The target was a DUF3168 domain-containing protein from Psychrobacter, possibly represented here by a single domain, and the binder was a 120-residue nanobody (VHH).

Target sequence: MDASKLIKSVLDPIVAGRVYPLKVPETAAAIVKGKPYIVYTPITSIDITTDDGHTGHERVPIQIDVYATTYGEANDTMKLALKQISNNIEGAAFDGRSPFPDPDLYRQTADIRIWGTIF

Starting nanobody: QVQLQESGGGLVQPGGSLRLSCAASGSTSSIYRMGWYRQDPGKGRELVALIFSSGFPEYAGSVKGRFTISRDNAKNTVYLEMSSLKPEDTAVYYCNARSLDRDGNTYDFWGQGTQVTVSS

Computed backbone of the complex, before any changes:
Amino acid sequence: MDASKLIKSVLDPIVAGRVYPLKVPETAAAIVKGKPYIVYTPITSIDITTDDGHTGHERVPIQIDVYATTYGEANDTMKLALKQISNNIEGAAFDGRSPFPDPDLYRQTADIRIWGTIF
Amino acid sequence: QVQLQESGGGLVQPGGSLRLSCAASGSTSSIYRMGWYRQDPGKGRELVALIFSSGFPEYAGSVKGRFTISRDNAKNTVYLEMSSLKPEDTAVYYCNARSLDRDGNTYDFWGQGTQVTVSS
């Protein structure tokens, strides 16, 4: 199961498709301007033991970042995002969330783990 | 406010194929996920396949590799292509649509079901 495609598909309806892996691409800069958007970052290397140690039955840790022009909008958008994950991804685990400093926008970050394959 | 119309069920021999269709009408703009569940008499409904509006599908393990879900967004219609059918696939198949409101609440809508019977 492709954890990245799943998380994007689940979160797209929250922010009209403004869901991006790793960073907002330059081609989307105008699309996200003044609007809340989500960036997700799968953590692909949490086990340093061996290259044969993963079986595809491990939770993939994913950092979810919400950016918005106001604190309230960032907070509300994160609440909706985590609710949508809970409603659509069985076995999702939530490790916490917090506001996070950003020079230009209000940011909320959350850590989740979902079942899937890293490689 | 969402109505779902299934079609395509019937009687088929083991190893055969069927195609189920489900057309959504009404207030369809908030639907982000459609899918198929199935139910044996006296049992709960079990997930068969889901498809998000993005086109990303998910399958129950028991049907993976034999069933294919697809979606025509212009027609608000979802399809389930079933191949290599087994007697264990005999069930009433229900179309499901899930919507999202502005407060983040989800709502499920169900069709009336279509019978699939796999028997010689």

The site spanned two helical stretches of the target. One contributed Lys5, Leu6, Ser9, Val10, Asp12 and Pro13, and was preceded by the loop residues Met1 and Asp2. The other contributed Leu80, Lys83, Gln84, Asn87 and Asn88.

All structures and outcomes described here are a model's predictions, plausible but never checked by measurement. Residues are numbered sequentially along each chain, with no antibody numbering scheme. Every substitution was made in the nanobody, on the best design so far, called the incumbent.

## Candidate 1

The substitutions p.Phe52Thr/p.Phe56Trp altered neighbouring CDR2 aromatics. Phe52 had rested against target Leu6, Ser9 and Val10, and Phe56 against target Lys5 and Leu6. The candidate came out far behind in the prediction, with no reliable placement on the target. Threonine probably left the hydrophobic patch poorly covered, although tryptophan at 56 may also have contributed.

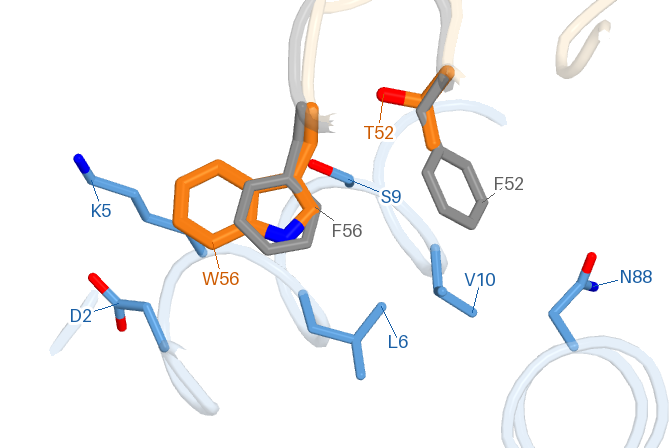
p.Phe52Thr/p.Phe56Trp overlaid on the incumbent's pose near target Leu6, Ser9 and Val10, with old side chains gray, new ones orange and target residues blue. Each close-up shows one of several predicted models, with close polar atoms joined by dashes; the text counts only contacts that most of the models share.

## Candidate 2

In CDR1, p.Arg33Pro replaced an arginine that hydrogen-bonded to target Asn88. Computed binding went down sharply, and the model could not settle on a pose. Proline cannot donate a hydrogen bond and restricts the backbone, so it may have both removed the contact and distorted the loop.

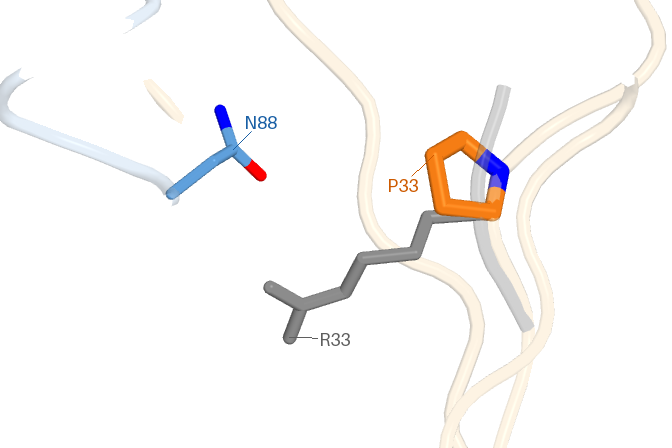
p.Arg33Pro overlaid on the incumbent's pose, beside target Asn88.

## Candidate 3

Next came p.Tyr32Asp/p.Asn105Tyr. Tyr32 in CDR1 had lain against target Pro13, Gln84 and Asn88, hydrogen-bonding to the last, while Asn105 in CDR3 bonded to target Lys83. The prediction put this pair far behind, without a dependable pose. Aspartate lacks the ring that bridged the helical stretches, and tyrosine may have been too long beside the lysine; either could have been responsible.

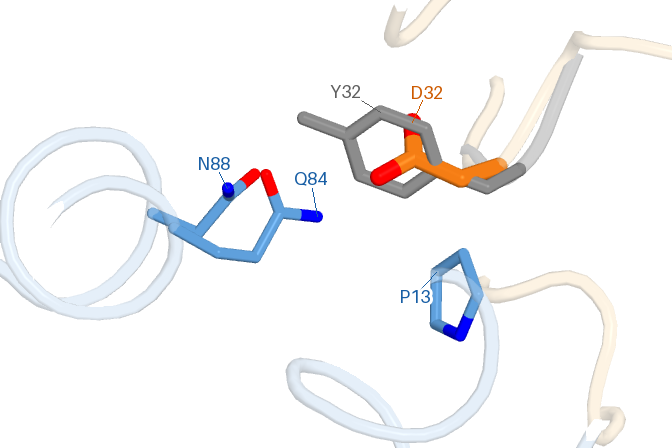
p.Tyr32Asp overlaid on the incumbent's pose, with target Pro13, Gln84 and Asn88.

## Candidate 4

With p.Phe56Trp/p.Gly104Ile, two side chains grew. Phe56 had contacted target Lys5 and Leu6, and Gly104 in CDR3 only grazed target Leu80, Lys83 and Asn87. A large drop in computed binding followed, and the binding geometry became uncertain. Isoleucine may have crowded the interface or hindered a turn needing glycine. Tryptophan at 56 had now appeared in two poorly ranked candidates, though never alone.

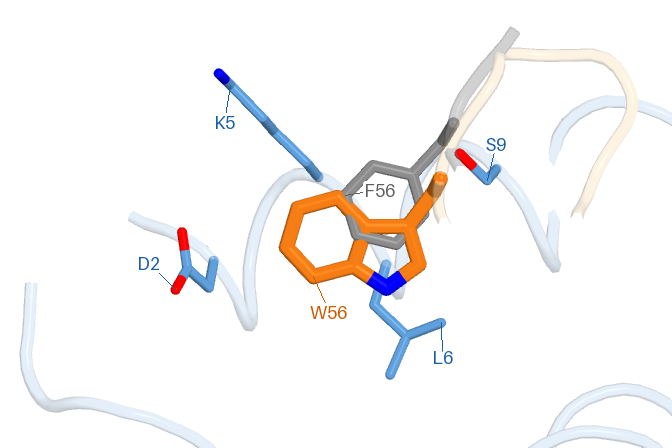
p.Phe56Trp beside target Asp2, Lys5, Leu6 and Ser9.

## Candidate 5

The substitution p.Arg98Gly removed a CDR3 side chain that hydrogen-bonded to the backbone of target Asn87. This candidate fell well behind in the prediction and yielded no credible complex. The arginine's long reach probably anchored the nanobody, and glycine may also have loosened the base of the loop.

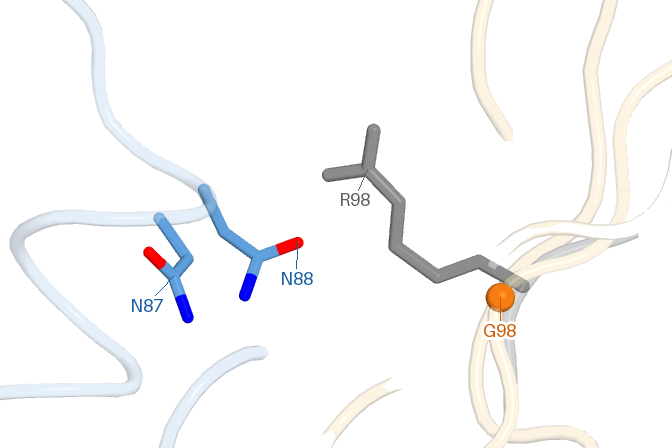
p.Arg98Gly with target Asn87 and Asn88.

## Candidate 6

In p.Arg33Lys, the residue bonded to target Asn88 kept its positive charge. Computed binding went down. Lysine still made the hydrogen bond, so the contacts did not explain the loss; arginine's broader, flat end may simply have fitted better.

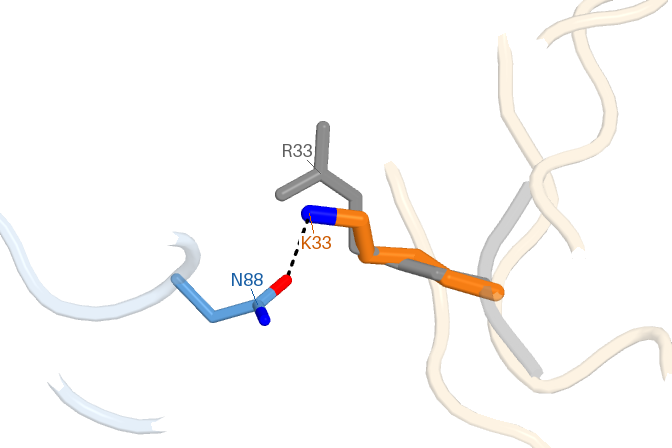
p.Arg33Lys beside target Asn88.

## Candidate 7

The substitution p.Phe52Trp enlarged the ring lying on target Leu6, Ser9 and Val10. It came out ahead in the prediction and became the incumbent. Trp52 kept those contacts and also reached target Asn88, whose hydrogen bond to nanobody Arg33 gave way to one with Arg98. The larger ring probably filled the space between the helical stretches more completely, and the exchange of arginines may have helped.

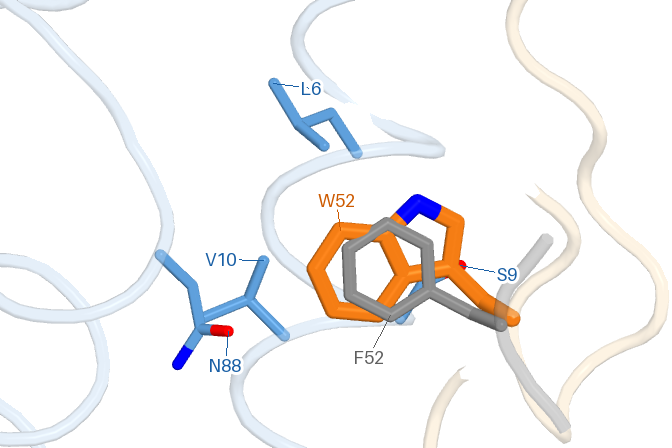
p.Phe52Trp among target Leu6, Ser9, Val10 and Asn88.

## Candidate 8

Two CDR3 arginines were replaced in p.Arg98Ser/p.Arg102Met. Arg98 now bonded to both target Asn88 and the backbone of target Asn87, whereas Arg102 merely brushed target Leu80. Computed binding went down steeply, leaving no trustworthy pose. Given the earlier glycine result, serine's short reach at 98 was the likelier cause, but the methionine was not tested separately.

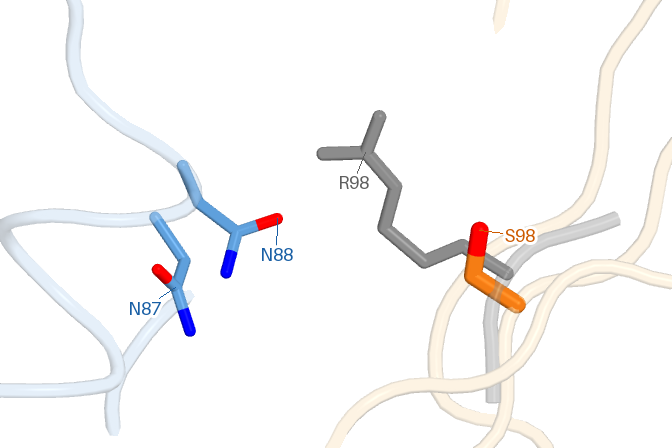
p.Arg98Ser with target Asn87 and Asn88.

## Candidate 9

In CDR3, p.Leu100Val shortened a side chain that touched target Pro13 and Gln84. The candidate came out level in the prediction, and the incumbent stayed. Valine kept the proline contact but lost the glutamine, suggesting that the nonpolar contact with Pro13 was the more useful one.

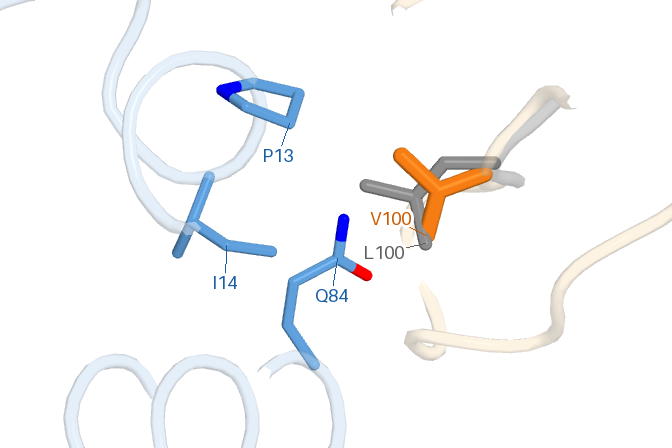
p.Leu100Val near target Pro13, Ile14 and Gln84.

## Candidate 10

The substitution p.Thr106Val exchanged a hydroxyl for a methyl group where CDR3 leaned on target Asn87. Computed binding was essentially unchanged, and the valine was not carried forward. It lay against the same asparagine, which suggested that shape mattered more here than the hydroxyl.

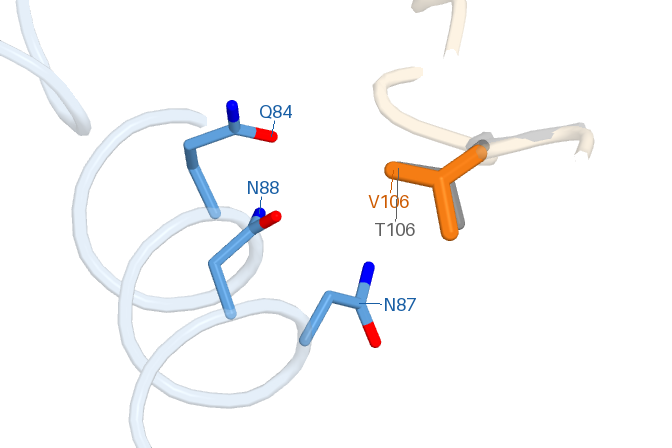
p.Thr106Val near target Gln84, Asn87 and Asn88.

## Candidate 11

Adjacent CDR1 residues shrank in p.Tyr32Ser/p.Arg33Ser. Tyr32 had covered target Pro13 and Asn88 and bonded to the latter, while Arg33 by now hardly touched that asparagine. The prediction left this candidate far behind, with its position on the target unresolved. Serine probably could not span the tyrosine's contacts, though Arg33 had been sensitive to substitution before and may still have supported the loop.

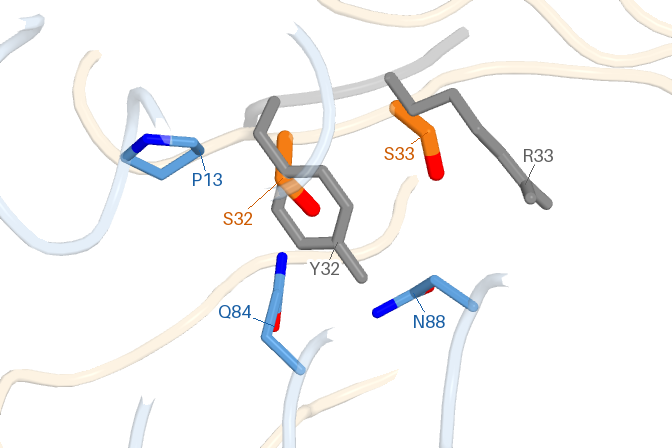
p.Tyr32Ser/p.Arg33Ser with target Pro13, Gln84 and Asn88.

## Candidate 12

The pair p.Trp52Met/p.Phe56Thr removed both CDR2 rings. Trp52 had met target Leu6, Ser9, Val10 and Asn88, and Phe56 had met target Asp2, Lys5 and Leu6. Computed binding went down by a wide margin, and no convincing pose emerged. Flexible methionine and small threonine probably could not reproduce the broad aromatic surface around the target's leucine.

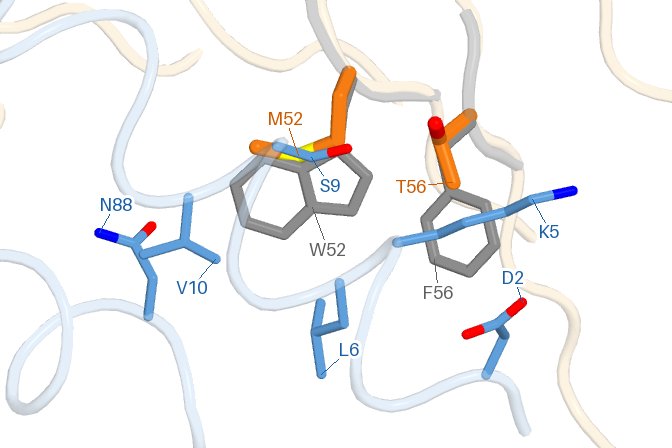
p.Trp52Met/p.Phe56Thr overlaid on the incumbent's pose, near target Lys5, Leu6, Val10 and Asn88.

## Candidate 13

In p.Ser54Asn/p.Leu100Thr, the original CDR2 serine had sat against target Ser9 and hydrogen-bonded to it, and the leucine had touched target Pro13 and Gln84. This candidate came out behind in the prediction. Asn54 preserved the serine's contacts, but Thr100 lost the proline and only skimmed the glutamine, while nanobody Phe56 lost target Asp2. Since similarly sized valine had been tolerated at 100, threonine's polarity was a plausible cause, as was a nudge to CDR2 from the larger asparagine.

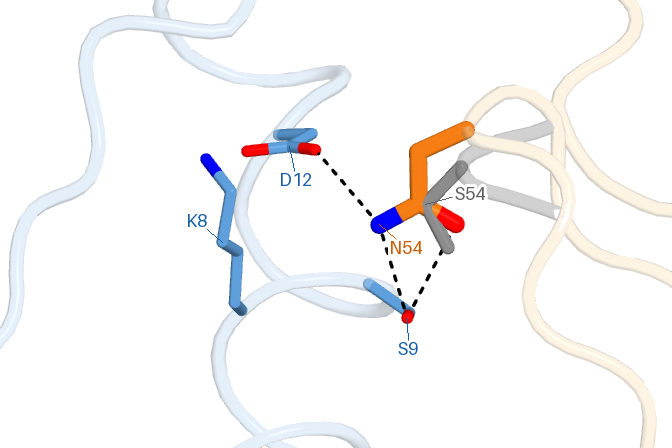
p.Ser54Asn near target Lys8, Ser9 and Asp12.

## Candidate 14

The substitutions p.Phe56Tyr/p.Glu58Gln added a hydroxyl and removed a charge in CDR2. Phe56 had lain on target Asp2, Lys5 and Leu6, with Glu58 just brushing target Met1 and Leu6. Computed binding went up, and both substitutions entered the incumbent. Tyr56 retained the ring's contacts and added a hydrogen bond to the backbone of Asp2, while Gln58 remained marginal. The new bond was the visible explanation, but losing a negative charge near the target's acidic Asp2 may also have helped.

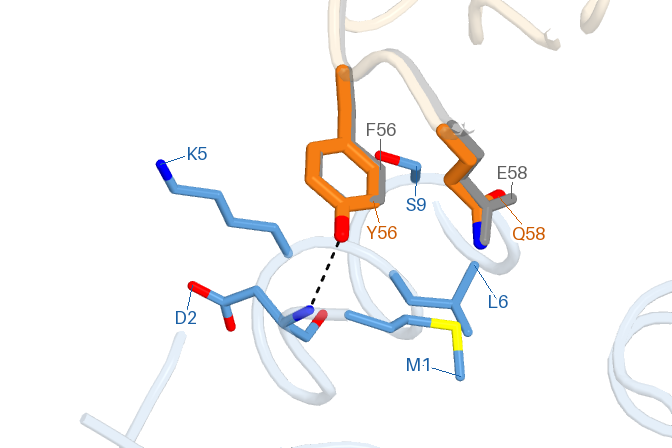
p.Phe56Tyr/p.Glu58Gln with target Met1, Asp2, Lys5 and Leu6.

## Candidate 15

The same positions changed in p.Tyr56Glu/p.Gln58Tyr. Tyr56 had bonded to the backbone of target Asp2 and lain across Asp2, Lys5 and Leu6; Gln58 had only faint contact with target Met1 and Leu6. The candidate finished far behind in the prediction and could not be placed reliably. Glutamate might have paired with the target's lysine, but it offered no ring and could have been repelled by the aspartate. Tyrosine at 58 evidently did not compensate.

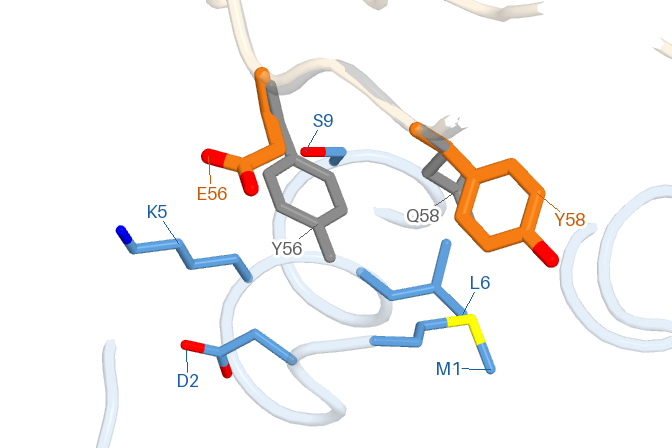
p.Tyr56Glu/p.Gln58Tyr overlaid on the incumbent's pose, near target Met1, Asp2, Lys5 and Leu6.

## Candidate 16

In p.Trp52Asn/p.Arg98Lys, both replaced residues had engaged target Asn88: Arg98 through a hydrogen bond, and Trp52 while also covering target Leu6, Ser9 and Val10. Computed binding went down heavily, and the pose was left in doubt. Small, polar asparagine probably suited the hydrophobic patch poorly. Whether lysine alone could replace Arg98 remained open.

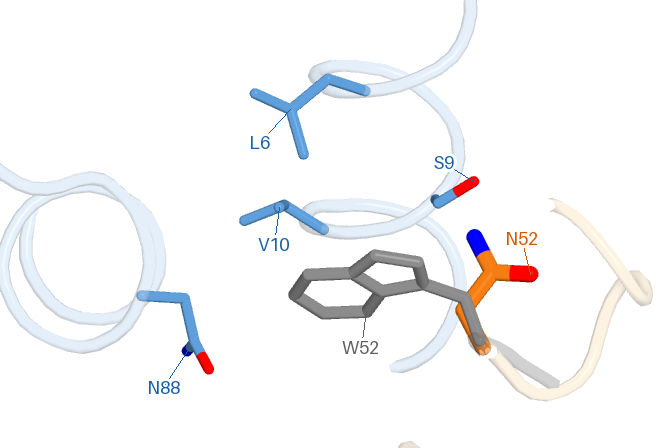
p.Trp52Asn overlaid on the incumbent's pose, among target Leu6, Ser9, Val10 and Asn88.

## Candidate 17

The pair p.Leu100Val/p.Thr106Val combined two substitutions previously tried singly. Leu100 had touched target Pro13 and Gln84, while Thr106 now only grazed target Gln84, Asn87 and Asn88. Together they came out ahead in the prediction and were carried forward. Val100 kept the proline contact, and Val106 settled against Asn87. Each had been neutral before the changes at 56 and 58, so the gain could have reflected small effects adding up or the altered background.

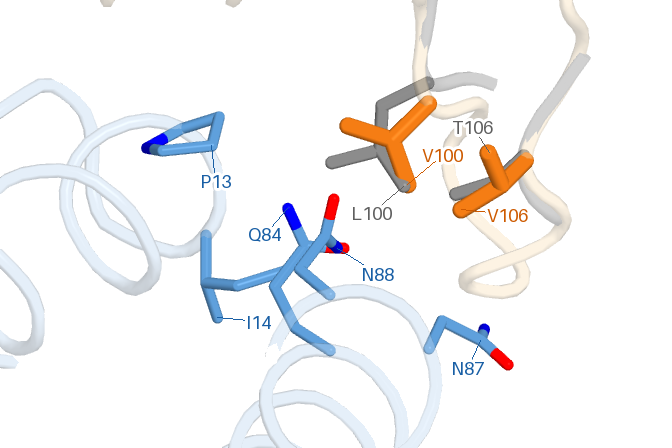
p.Leu100Val/p.Thr106Val near target Pro13, Gln84, Asn87 and Asn88.

## Candidate 18

The substitutions p.Ser54Pro/p.Tyr56Arg replaced two hydroxyl-bearing CDR2 residues. Ser54 had bonded to target Ser9, and Tyr56 to the backbone of target Asp2 while also contacting target Lys5 and Leu6. Computed binding went down greatly. Both hydrogen bonds disappeared, Pro54 barely reached target Asp12, and nanobody Val100 lost target Pro13. Arg56 lay against target Met1 and Lys5, close to the lysine's positive charge. Repulsion and the lost bonds probably both counted, and proline may have reshaped the loop.

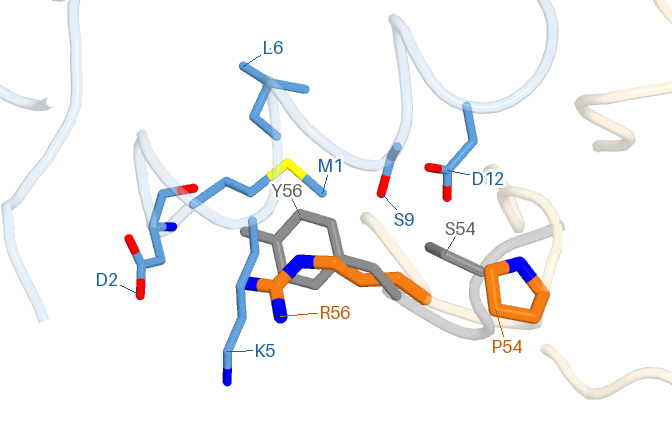
p.Ser54Pro/p.Tyr56Arg near target Met1, Asp2, Lys5, Ser9 and Asp12.

## The resulting design

Candidate 17 was the best overall, carrying p.Phe52Trp/p.Phe56Tyr/p.Glu58Gln/p.Leu100Val/p.Thr106Val. It came out far ahead of the starting nanobody in the prediction, with a confidently modelled interface.

Final nanobody: QVQLQESGGGLVQPGGSLRLSCAASGSTSSIYRMGWYRQDPGKGRELVALIWSSGYPQYAGSVKGRFTISRDNAKNTVYLEMSSLKPEDTAVYYCNARSVDRDGNVYDFWGQGTQVTVSS

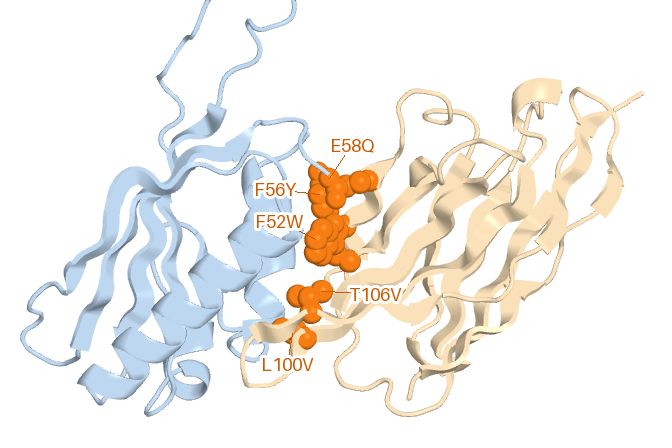
The final complex, with the target pale blue, the nanobody pale orange and side chains differing from the start as orange spheres.

## What the predictions favored

The predictions favored aromatic cover of the target's N-terminal helix. Nanobody position 52 did best as tryptophan, spanning target Leu6, Ser9, Val10 and Asn88. Position 56 suited tyrosine, accompanied by Gln58, with its ring on target Lys5 and Leu6 and a bond to the Asp2 backbone. Between them, a small serine at 54 bonded to target Ser9.

On the other helical stretch, the favored contacts were largely polar. Nanobody Tyr32 and Arg98 bonded to target Asn88, with the tyrosine also covering target Pro13, while nanobody Asn105 and the Asp103 backbone bonded to target Lys83. Compact, nonpolar valines at 100 and 106 fitted against target Pro13 and Asn87, respectively.

The clearest changes to avoid, each tested alone, were glycine at 98 and proline or lysine at 33. Paired substitutions also argued, less directly, against losing the rings at 32, 52 or 56, placing tryptophan or either charge at 56, and introducing proline at 54.